A tyrosine on a strand of the target stood out at this site, because the modelled binder approached it with two separate helices. Beside it lay a largely hydrophobic stretch of sheet, bordered by charged side chains. The target was a SnoaL-like domain-containing protein from Phyllobacterium, possibly a single domain of it, and the binder was a 64-residue minibinder.

Target sequence: MPSNSPDVMSLERLARFGEDWRRHDLDACMHYFTDDAVYAASTGSGPGTIFAGRQAIQDELARIFQSLEAGSFKPGACCIAGDRGFALWSLDQRMPDGSIVTFEGIDVFAFRGNFLTLKDSYRKAFA

Starting binder: MKKKTKEELNELFEEIFERFGDELSDEDFEEFRKDVESGNPNFTNKTERHMYEALQIVIEEMER

Computed backbone of the complex, before any changes:
Amino acid sequence: MPSNSPDVMSLERLARFGEDWRRHDLDACMHYFTDDAVYAASTGSGPGTIFAGRQAIQDELARIFQSLEAGSFKPGACCIAGDRGFALWSLDQRMPDGSIVTFEGIDVFAFRGNFLTLKDSYRKAFA
Amino acid sequence: MKKKTKEELNELFEEIFERFGDELSDEDFEEFRKDVESGNPNFTNKTERHMYEALQIVIEEMER
Repeated sequence: MPSNSPDVMSLERLARFGEDWRRHDLDACMHYFTDDAVYAASTGSGPGTIFAGRQAIQDELARIFQSLEAGSFKPGACCIAGDRGFALWSLDQRMPDGSIVTFEGIDVFAFRGNFLTLKDSYRKAFA
Repeated sequence: MKKKTKEELNELFEEIFERFGDELSDEDFEEFRKDVESGNPNFTNKTERHMYEALQIVIEEMER
């Protein structure tokens, strides 16, 4: 019975979070966040809209998953050092006029144990 | 429980520059690269900050 082993984020678990997002599995995605987690989105006013706490994050993920096709978000390579990590990604977003725009970005994460306390998203501007 | 090799980490380091580095001018790119390797960032925008954070994570894992 392991009583003193710390829980830490693993590459496998972080990659699974990316896959759950790609599949639009809202319930699965929400189990990765702490109660006090923050999602700093890559879109919205200023440097991006801030969603603080599980309810705000859940509401925003539900909106995202309703507005995009499952599979359009493509998680890429990820890396972890201690209680921080990142993942590269791309997204094919269908615009209101029917065109598809591809974004690329970087998510930076902070962890508490094997849970996310911060998902801070950046998307590249078009060149 | 697979740990990334140093070769995989080097490739990831270069991927970050190749995919995202073009948002910097040529002069700013060379300063940015040196700042990341020395650990002395002076950033005011989200692009540089996220690139710096990602590259520092790669460097820290290389050194583990």

Nothing here was measured: the structures were predicted, and every effect on binding came from a model's assessment of the interface.

That tyrosine was Tyr122. From the binder's first helix, Phe20 lay against it and the neighbouring Ile106, while Leu12 and Ile16 covered the target's Phe86 and Leu88. From the binder's third helix, Lys46, Thr47 and His50 gathered around the target's Asp120 and Tyr122, and Ile57 rested near its Cys79 and Phe86. Each variant was made from, and compared with, the best design so far, which I call the incumbent.

The variant p.Asp22Val+p.Val58Tyr was expected to reduce affinity greatly. In the starting binder, Asp22 formed a salt bridge with the target's Lys124, and Val58 rested on its Phe86. Valine cannot pair with a charge, and tyrosine may have been too bulky for the other position. The model could not place the variant reliably, so neither explanation could be checked, and the starting design stayed the incumbent.

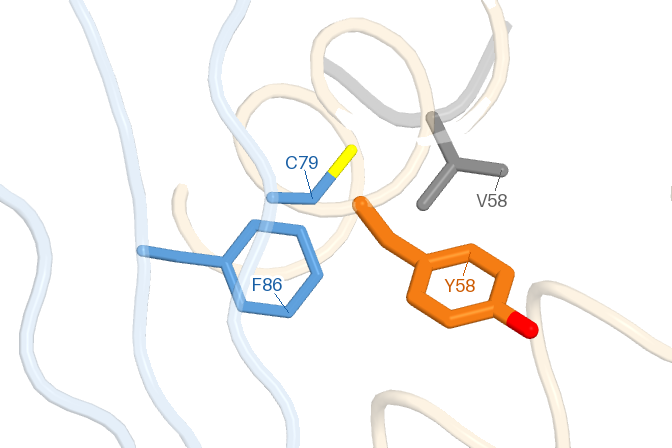
The p.Val58Tyr mutation overlaid on the earlier pose near the target's Cys79 and Phe86, with the old side chain gray, the new one orange and target residues blue. Throughout, dashed lines are the polar contacts of just the one model drawn; the text counts only contacts that most of the models share.

On its own, p.Glu23Leu was expected to enhance affinity, and it became the incumbent. The glutamate had hydrogen-bonded to the target's Tyr122 and the backbone of Ala125, besides lying against Lys124. Leucine gave up those bonds, stayed against Lys124 and reached the target's Ala127. Plausibly, a nonpolar side chain suited the hydrocarbon stem of that lysine and cost less to remove from water. Elsewhere, the binder's Met1 met the target's Leu11, its Ile57 left Ala81, and its Glu53 came close to the like charge of the target's Asp120.

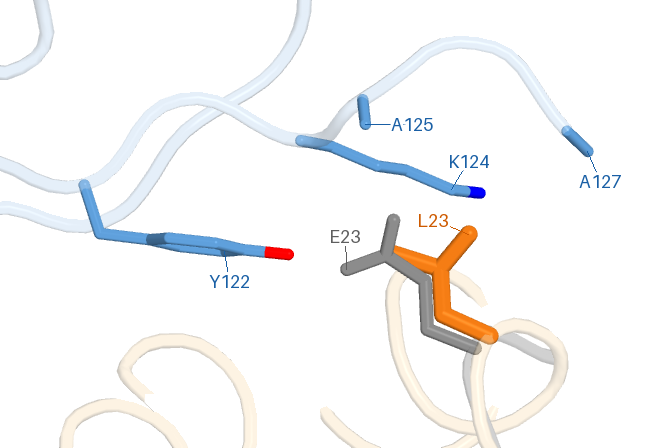
The p.Glu23Leu mutation with the target's Tyr122, Lys124, Ala125 and Ala127.

A large reduction in affinity was expected from p.Leu12Ala+p.Glu15Asn+p.Arg19Ala. The binder's Leu12 had covered the target's Cys79 and Phe86, and Glu15 had leaned on its Leu88. Arg19 had formed a salt bridge with the target's Glu104 and hydrogen bonds involving the backbone of Trp89 and Lys124. Shortening all three side chains probably stripped too much from the first helix, but no dependable pose emerged and the loss could not be assigned to any one of them.

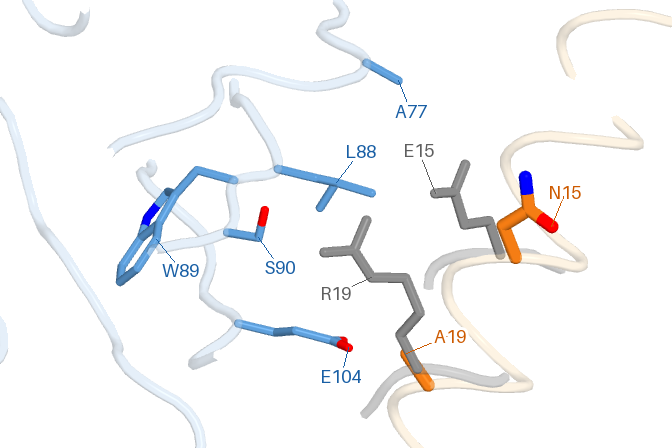
The p.Arg19Ala and p.Glu15Asn mutations overlaid on the earlier pose, near the target's Leu88, Trp89 and Glu104.

With p.Phe20Asn+p.Ala54Tyr, affinity was expected to fall sharply. The binder's Phe20 had spread across the target's Glu104, Gly105, Ile106, Tyr122 and Lys124, a surface that a small polar amide would cover poorly. The binder's Ala54 had sat against the target's Phe86, where a tyrosine may not have had room. Either change could explain why the model found no convincing arrangement.

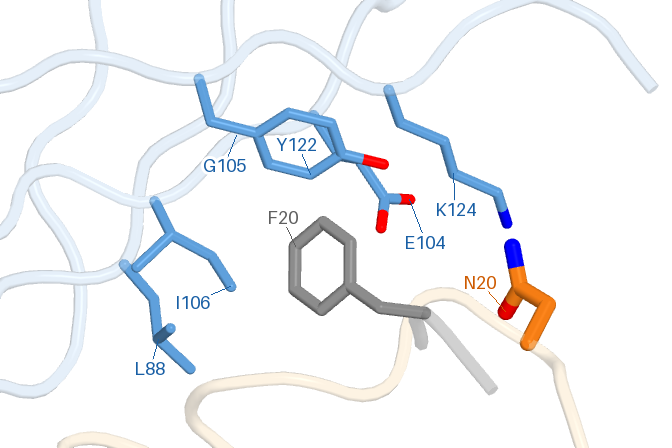
The p.Phe20Asn mutation overlaid on the earlier pose, beside the target's Ile106, Tyr122 and Lys124.

The pair p.Glu7Lys+p.Phe29Leu was expected to enhance affinity and was carried forward. Position 7 lay in the binder's first helix and position 29 in its second, and neither touched the target consistently before or after. An effect on the binder's own charge or internal packing was possible, but the contacts did not explain the gain.

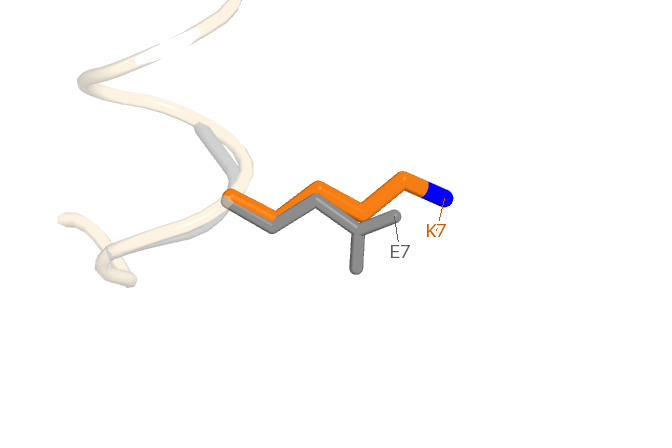
The p.Glu7Lys mutation, with no target residue close enough to be drawn.

For p.Ile16Lys+p.Glu60Gln, the expectation was much lower affinity. The binder's Ile16 had rested on the target's Phe86 and Leu88, whereas Glu60 only grazed its Ala81. Putting a charge against two hydrophobic side chains seemed the likelier problem, although the mutations were not separated and the variant had no trustworthy pose.

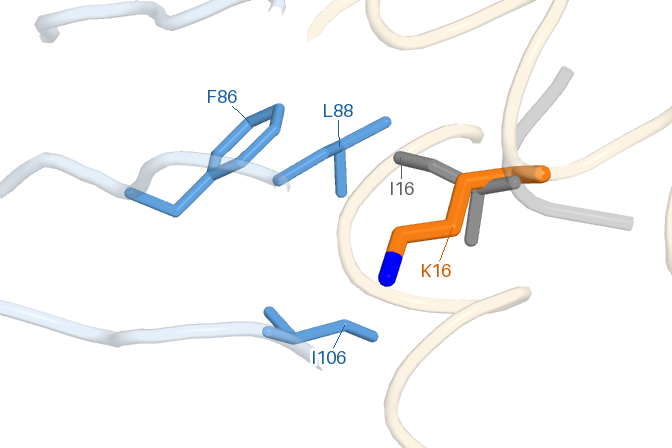
The p.Ile16Lys mutation overlaid on the earlier pose, facing the target's Phe86, Leu88 and Ile106.

The single mutation p.Thr47Leu was expected to reduce affinity severely. In the incumbent, the binder's Thr47 both touched the target's Tyr122 and hydrogen-bonded to it. Leucine is larger and has no hydroxyl, so a lost bond, crowding or both may have left the model unable to settle on a complex.

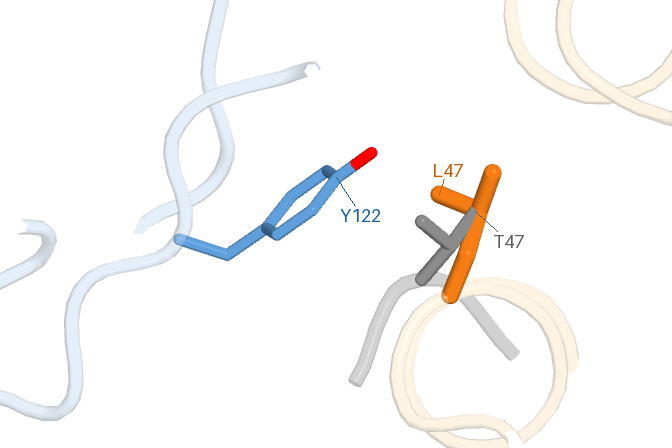
The p.Thr47Leu mutation overlaid on the earlier pose, next to the target's Tyr122.

Combining p.Lys2Ala+p.Phe20Tyr+p.Leu23Ser was expected to reduce affinity by a wide margin. The binder's position 2 lost a faint contact with the target's Leu11, and Ser23 traded packing on the target's Lys124 for a hydrogen bond to Tyr122. Tyr20 kept the target's Ile106 and Tyr122 but lost Glu104, Gly105 and Lys124. The binder's Arg19 moved toward the target's Gly105 and Ile106, giving up its salt bridge with Glu104, and its Ile16 left Leu88. The first helix appeared to have shifted, perhaps to accommodate the added hydroxyl, though no single mutation could be blamed.

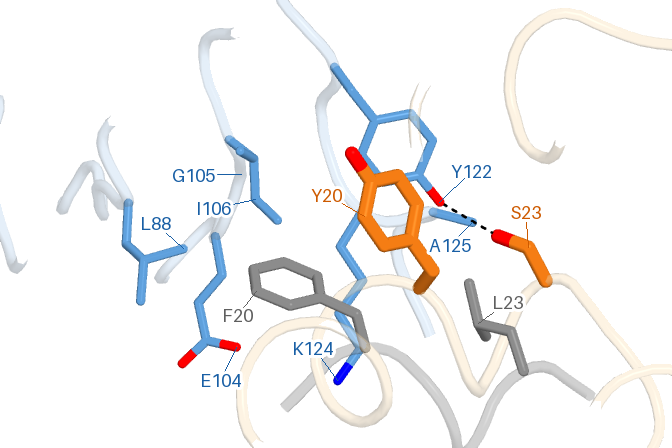
The p.Phe20Tyr and p.Leu23Ser mutations with the target's Glu104, Ile106, Tyr122 and Lys124.

By itself, p.Phe20Ile was expected to bring a steep drop in affinity. Isoleucine made no lasting contact with the surface the ring had covered, and the binder's Met51 instead met the target's Ile106 and Tyr122. The binder also lost the contact of Ile16 with the target's Leu88, and the hydrogen bonds from Arg19 to the target's Lys124 and from Thr47 to its Tyr122. This suggested that the ring helped to seat both helices.

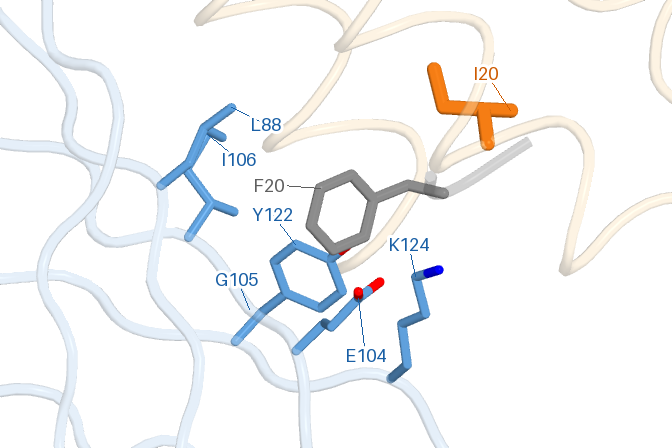
The p.Phe20Ile mutation beside the target's Gly105, Ile106, Tyr122 and Lys124.

Affinity was expected to be far lower with p.Phe20Leu, for which the model gave no reliable placement. Leucine is hydrophobic and lacks the beta branch of isoleucine, yet it too failed to stand in for the ring. I inferred that the target's surface around Ile106 and Tyr122 favored the reach and flat face of phenylalanine.

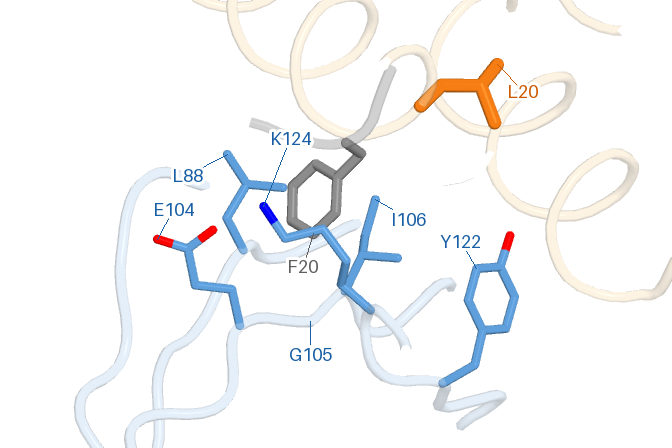
The p.Phe20Leu mutation with the target's Glu104, Ile106, Tyr122 and Lys124.

The charge reversal p.Lys46Glu was expected to reduce affinity markedly. The binder's Lys46 had hydrogen-bonded to the backbone of the target's Pro47 and Ser121 while lying along Tyr122. Glutamate cannot donate hydrogen bonds to backbone carbonyls, and it may also have been repelled by the target's nearby Asp120. The variant's pose was too uncertain to show which mattered.

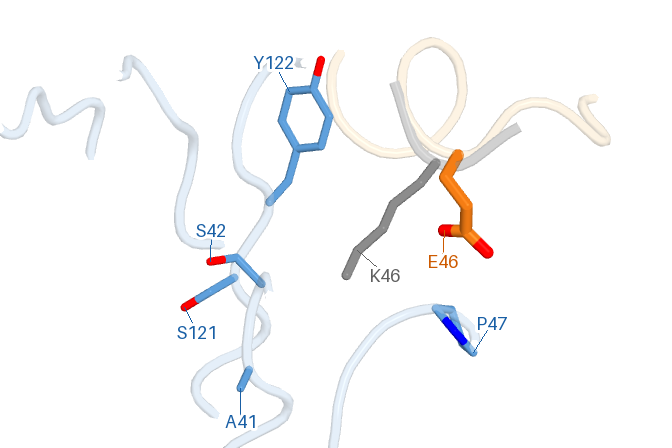
The p.Lys46Glu mutation overlaid on the earlier pose, near the target's Pro47, Ser121 and Tyr122.

Enhanced affinity was expected from p.Lys4Leu+p.Glu31Gln+p.Glu53Ile, which took over as the incumbent. Leu4, in the binder's opening loop, kept the lysine's contacts with the target's Leu11 and Cys79 but not its hydrogen bond to the Cys78 backbone. Ile53 stayed on the target's Val108, shedding both a salt bridge with Arg84 and the unfavorable closeness to Asp120. The binder's position 31 remained off the interface. In addition, the binder's Lys2 gained a backbone hydrogen bond to the target's Glu12, and its Leu12 reached the target's Leu88. Nonpolar side chains on nonpolar partners, together with relief of repulsion, offered a reasonable explanation, but the gain belonged to the set as a whole.

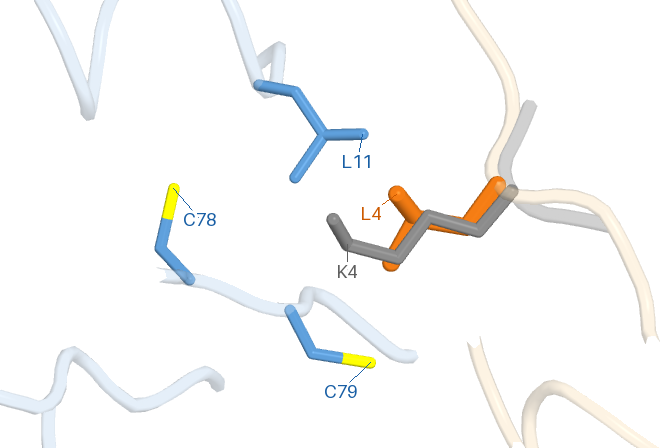
The p.Lys4Leu mutation with the target's Leu11, Cys78 and Cys79.

The variant p.Met1Asn+p.Phe20Met was expected to cut affinity substantially. The binder's Asn1 touched the target's Ser10 just as methionine had. Met20, however, held only the target's Ile106 and Tyr122. The binder's Leu12 and Ile16 both left the target's Leu88, and its Arg19 lost the backbone bond to Lys124. A salt bridge from the binder's Lys46 to the target's Asp120 did not compensate. As with the other replacements, the missing phenylalanine seemed the likelier cause.

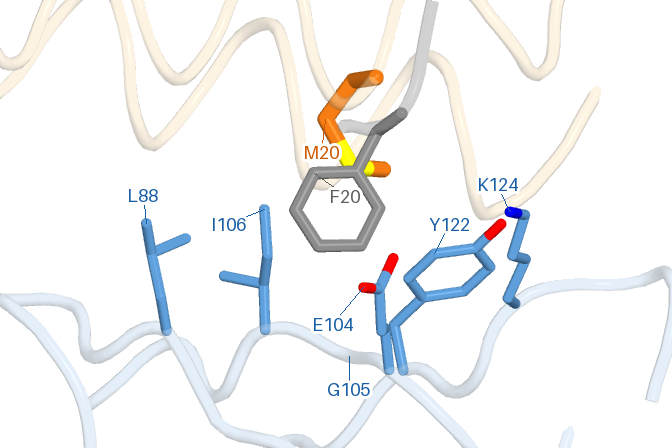
The p.Phe20Met mutation beside the target's Leu88, Ile106, Tyr122 and Lys124.

With p.Lys2Arg+p.Phe20Leu+p.Ala54Lys, a major reduction in affinity was expected, and no credible complex was found. The binder's Lys2 had bonded to the target's Glu12 through backbone, which arginine could in principle preserve, while Lys54 put a long charged chain where alanine had met the target's Phe86. Since leucine at position 20 had been very costly alone, this result said little about the other two mutations.

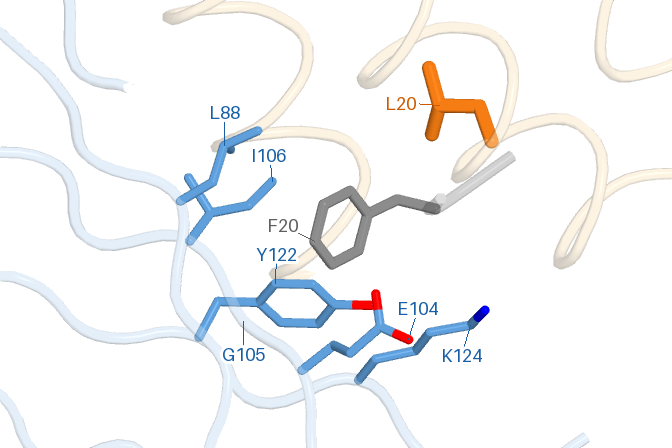
The p.Phe20Leu mutation overlaid on the earlier pose, near the target's Ile106, Tyr122 and Lys124.

Taken together, p.Arg19Phe+p.His50Met+p.Glu60Tyr were expected to reduce affinity heavily. The binder's Phe19 lost arginine's salt bridge with the target's Glu104 and its bond to the Trp89 backbone, and spread over the surface used by the binder's Phe20, which lost touch with Glu104. Met50 still lay on the target's Val108, Asp120 and Tyr122, but lacked histidine's hydrogen bonds to Asp120 and its contacts with Ile106 and Ser121. Tyr60 kept the target's Ala81 but not the salt bridge with Arg84. The added packing apparently did not repay the polar interactions lost across these positions.

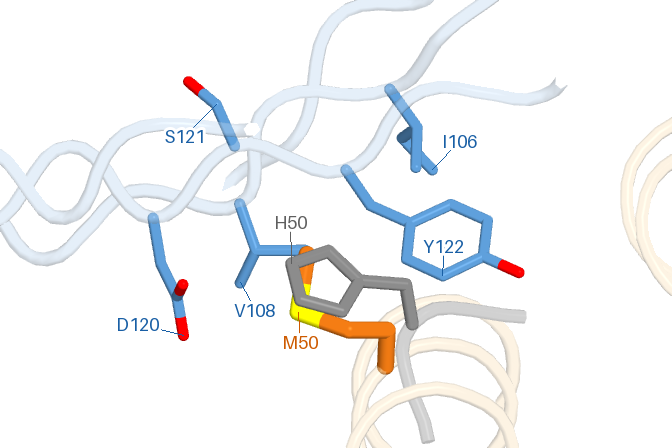
The p.His50Met mutation with the target's Ile106, Val108, Asp120, Ser121 and Tyr122.

For p.Ile53Phe+p.Ile57Gln+p.Glu61Val, affinity was expected to decline steeply. Along the binder's third helix, Ile53 had touched the target's Val108, Ile57 had covered its Cys79, Ile80, Arg84, Gly85 and Phe86, and Glu61 had leaned on its Cys79. A polar glutamine on that broad patch was a plausible cause, as was crowding by Phe53, but the pose was too doubtful to decide.

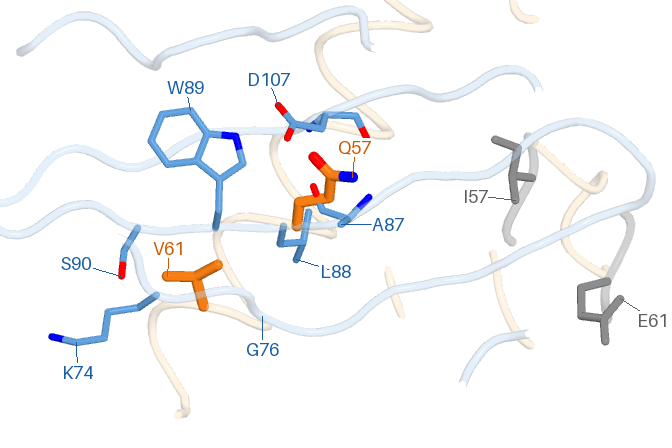
The p.Ile57Gln and p.Glu61Val mutations overlaid on the earlier pose, with the target's Ala87, Leu88, Trp89 and Asp107 among the residues drawn.

The best design overall carried p.Lys4Leu+p.Glu7Lys+p.Glu23Leu+p.Phe29Leu+p.Glu31Gln+p.Glu53Ile. It was expected to have much higher affinity than the start, and its interface was modelled with confidence.

Final binder: MKKLTKKELNELFEEIFERFGDLLSDEDLEQFRKDVESGNPNFTNKTERHMYIALQIVIEEMER

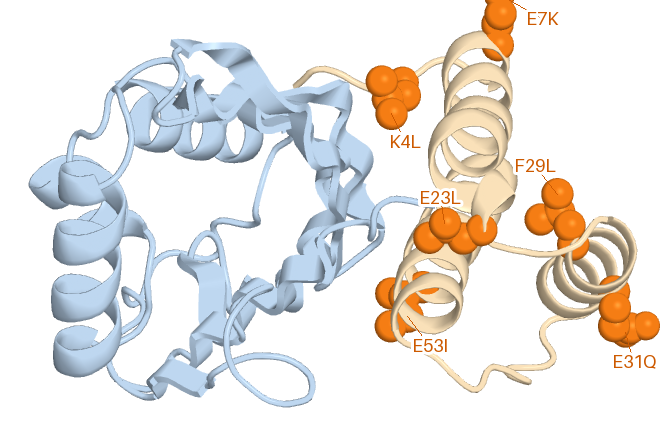
The whole final complex, with the target pale blue, the binder pale orange and the side chains that differ from the start as orange spheres.

The predictions favored a binder built around the target's Tyr122, with phenylalanine at binder position 20, threonine at 47 for a close hydrogen bond, and lysine at 46 to reach the target's backbone. Leucine was preferred to glutamate at binder position 23, against the target's Lys124. These preferences were supported by single mutations.

Less directly, from combined mutations, the predictions favored nonpolar side chains at binder positions 4, 12, 16, 53 and 57, facing the target's Leu11, Cys79, Phe86, Leu88 and Val108, and small ones at 54 and 58. They also favored keeping the binder's Arg19, Asp22, His50 and Glu60 as partners for the target's Glu104, Lys124, Asp120 and Arg84, respectively. The changes to avoid were replacing the binder's Phe20, adding acidic residues near the target's Asp120 and, more tentatively, placing charge or extra bulk against its Phe86.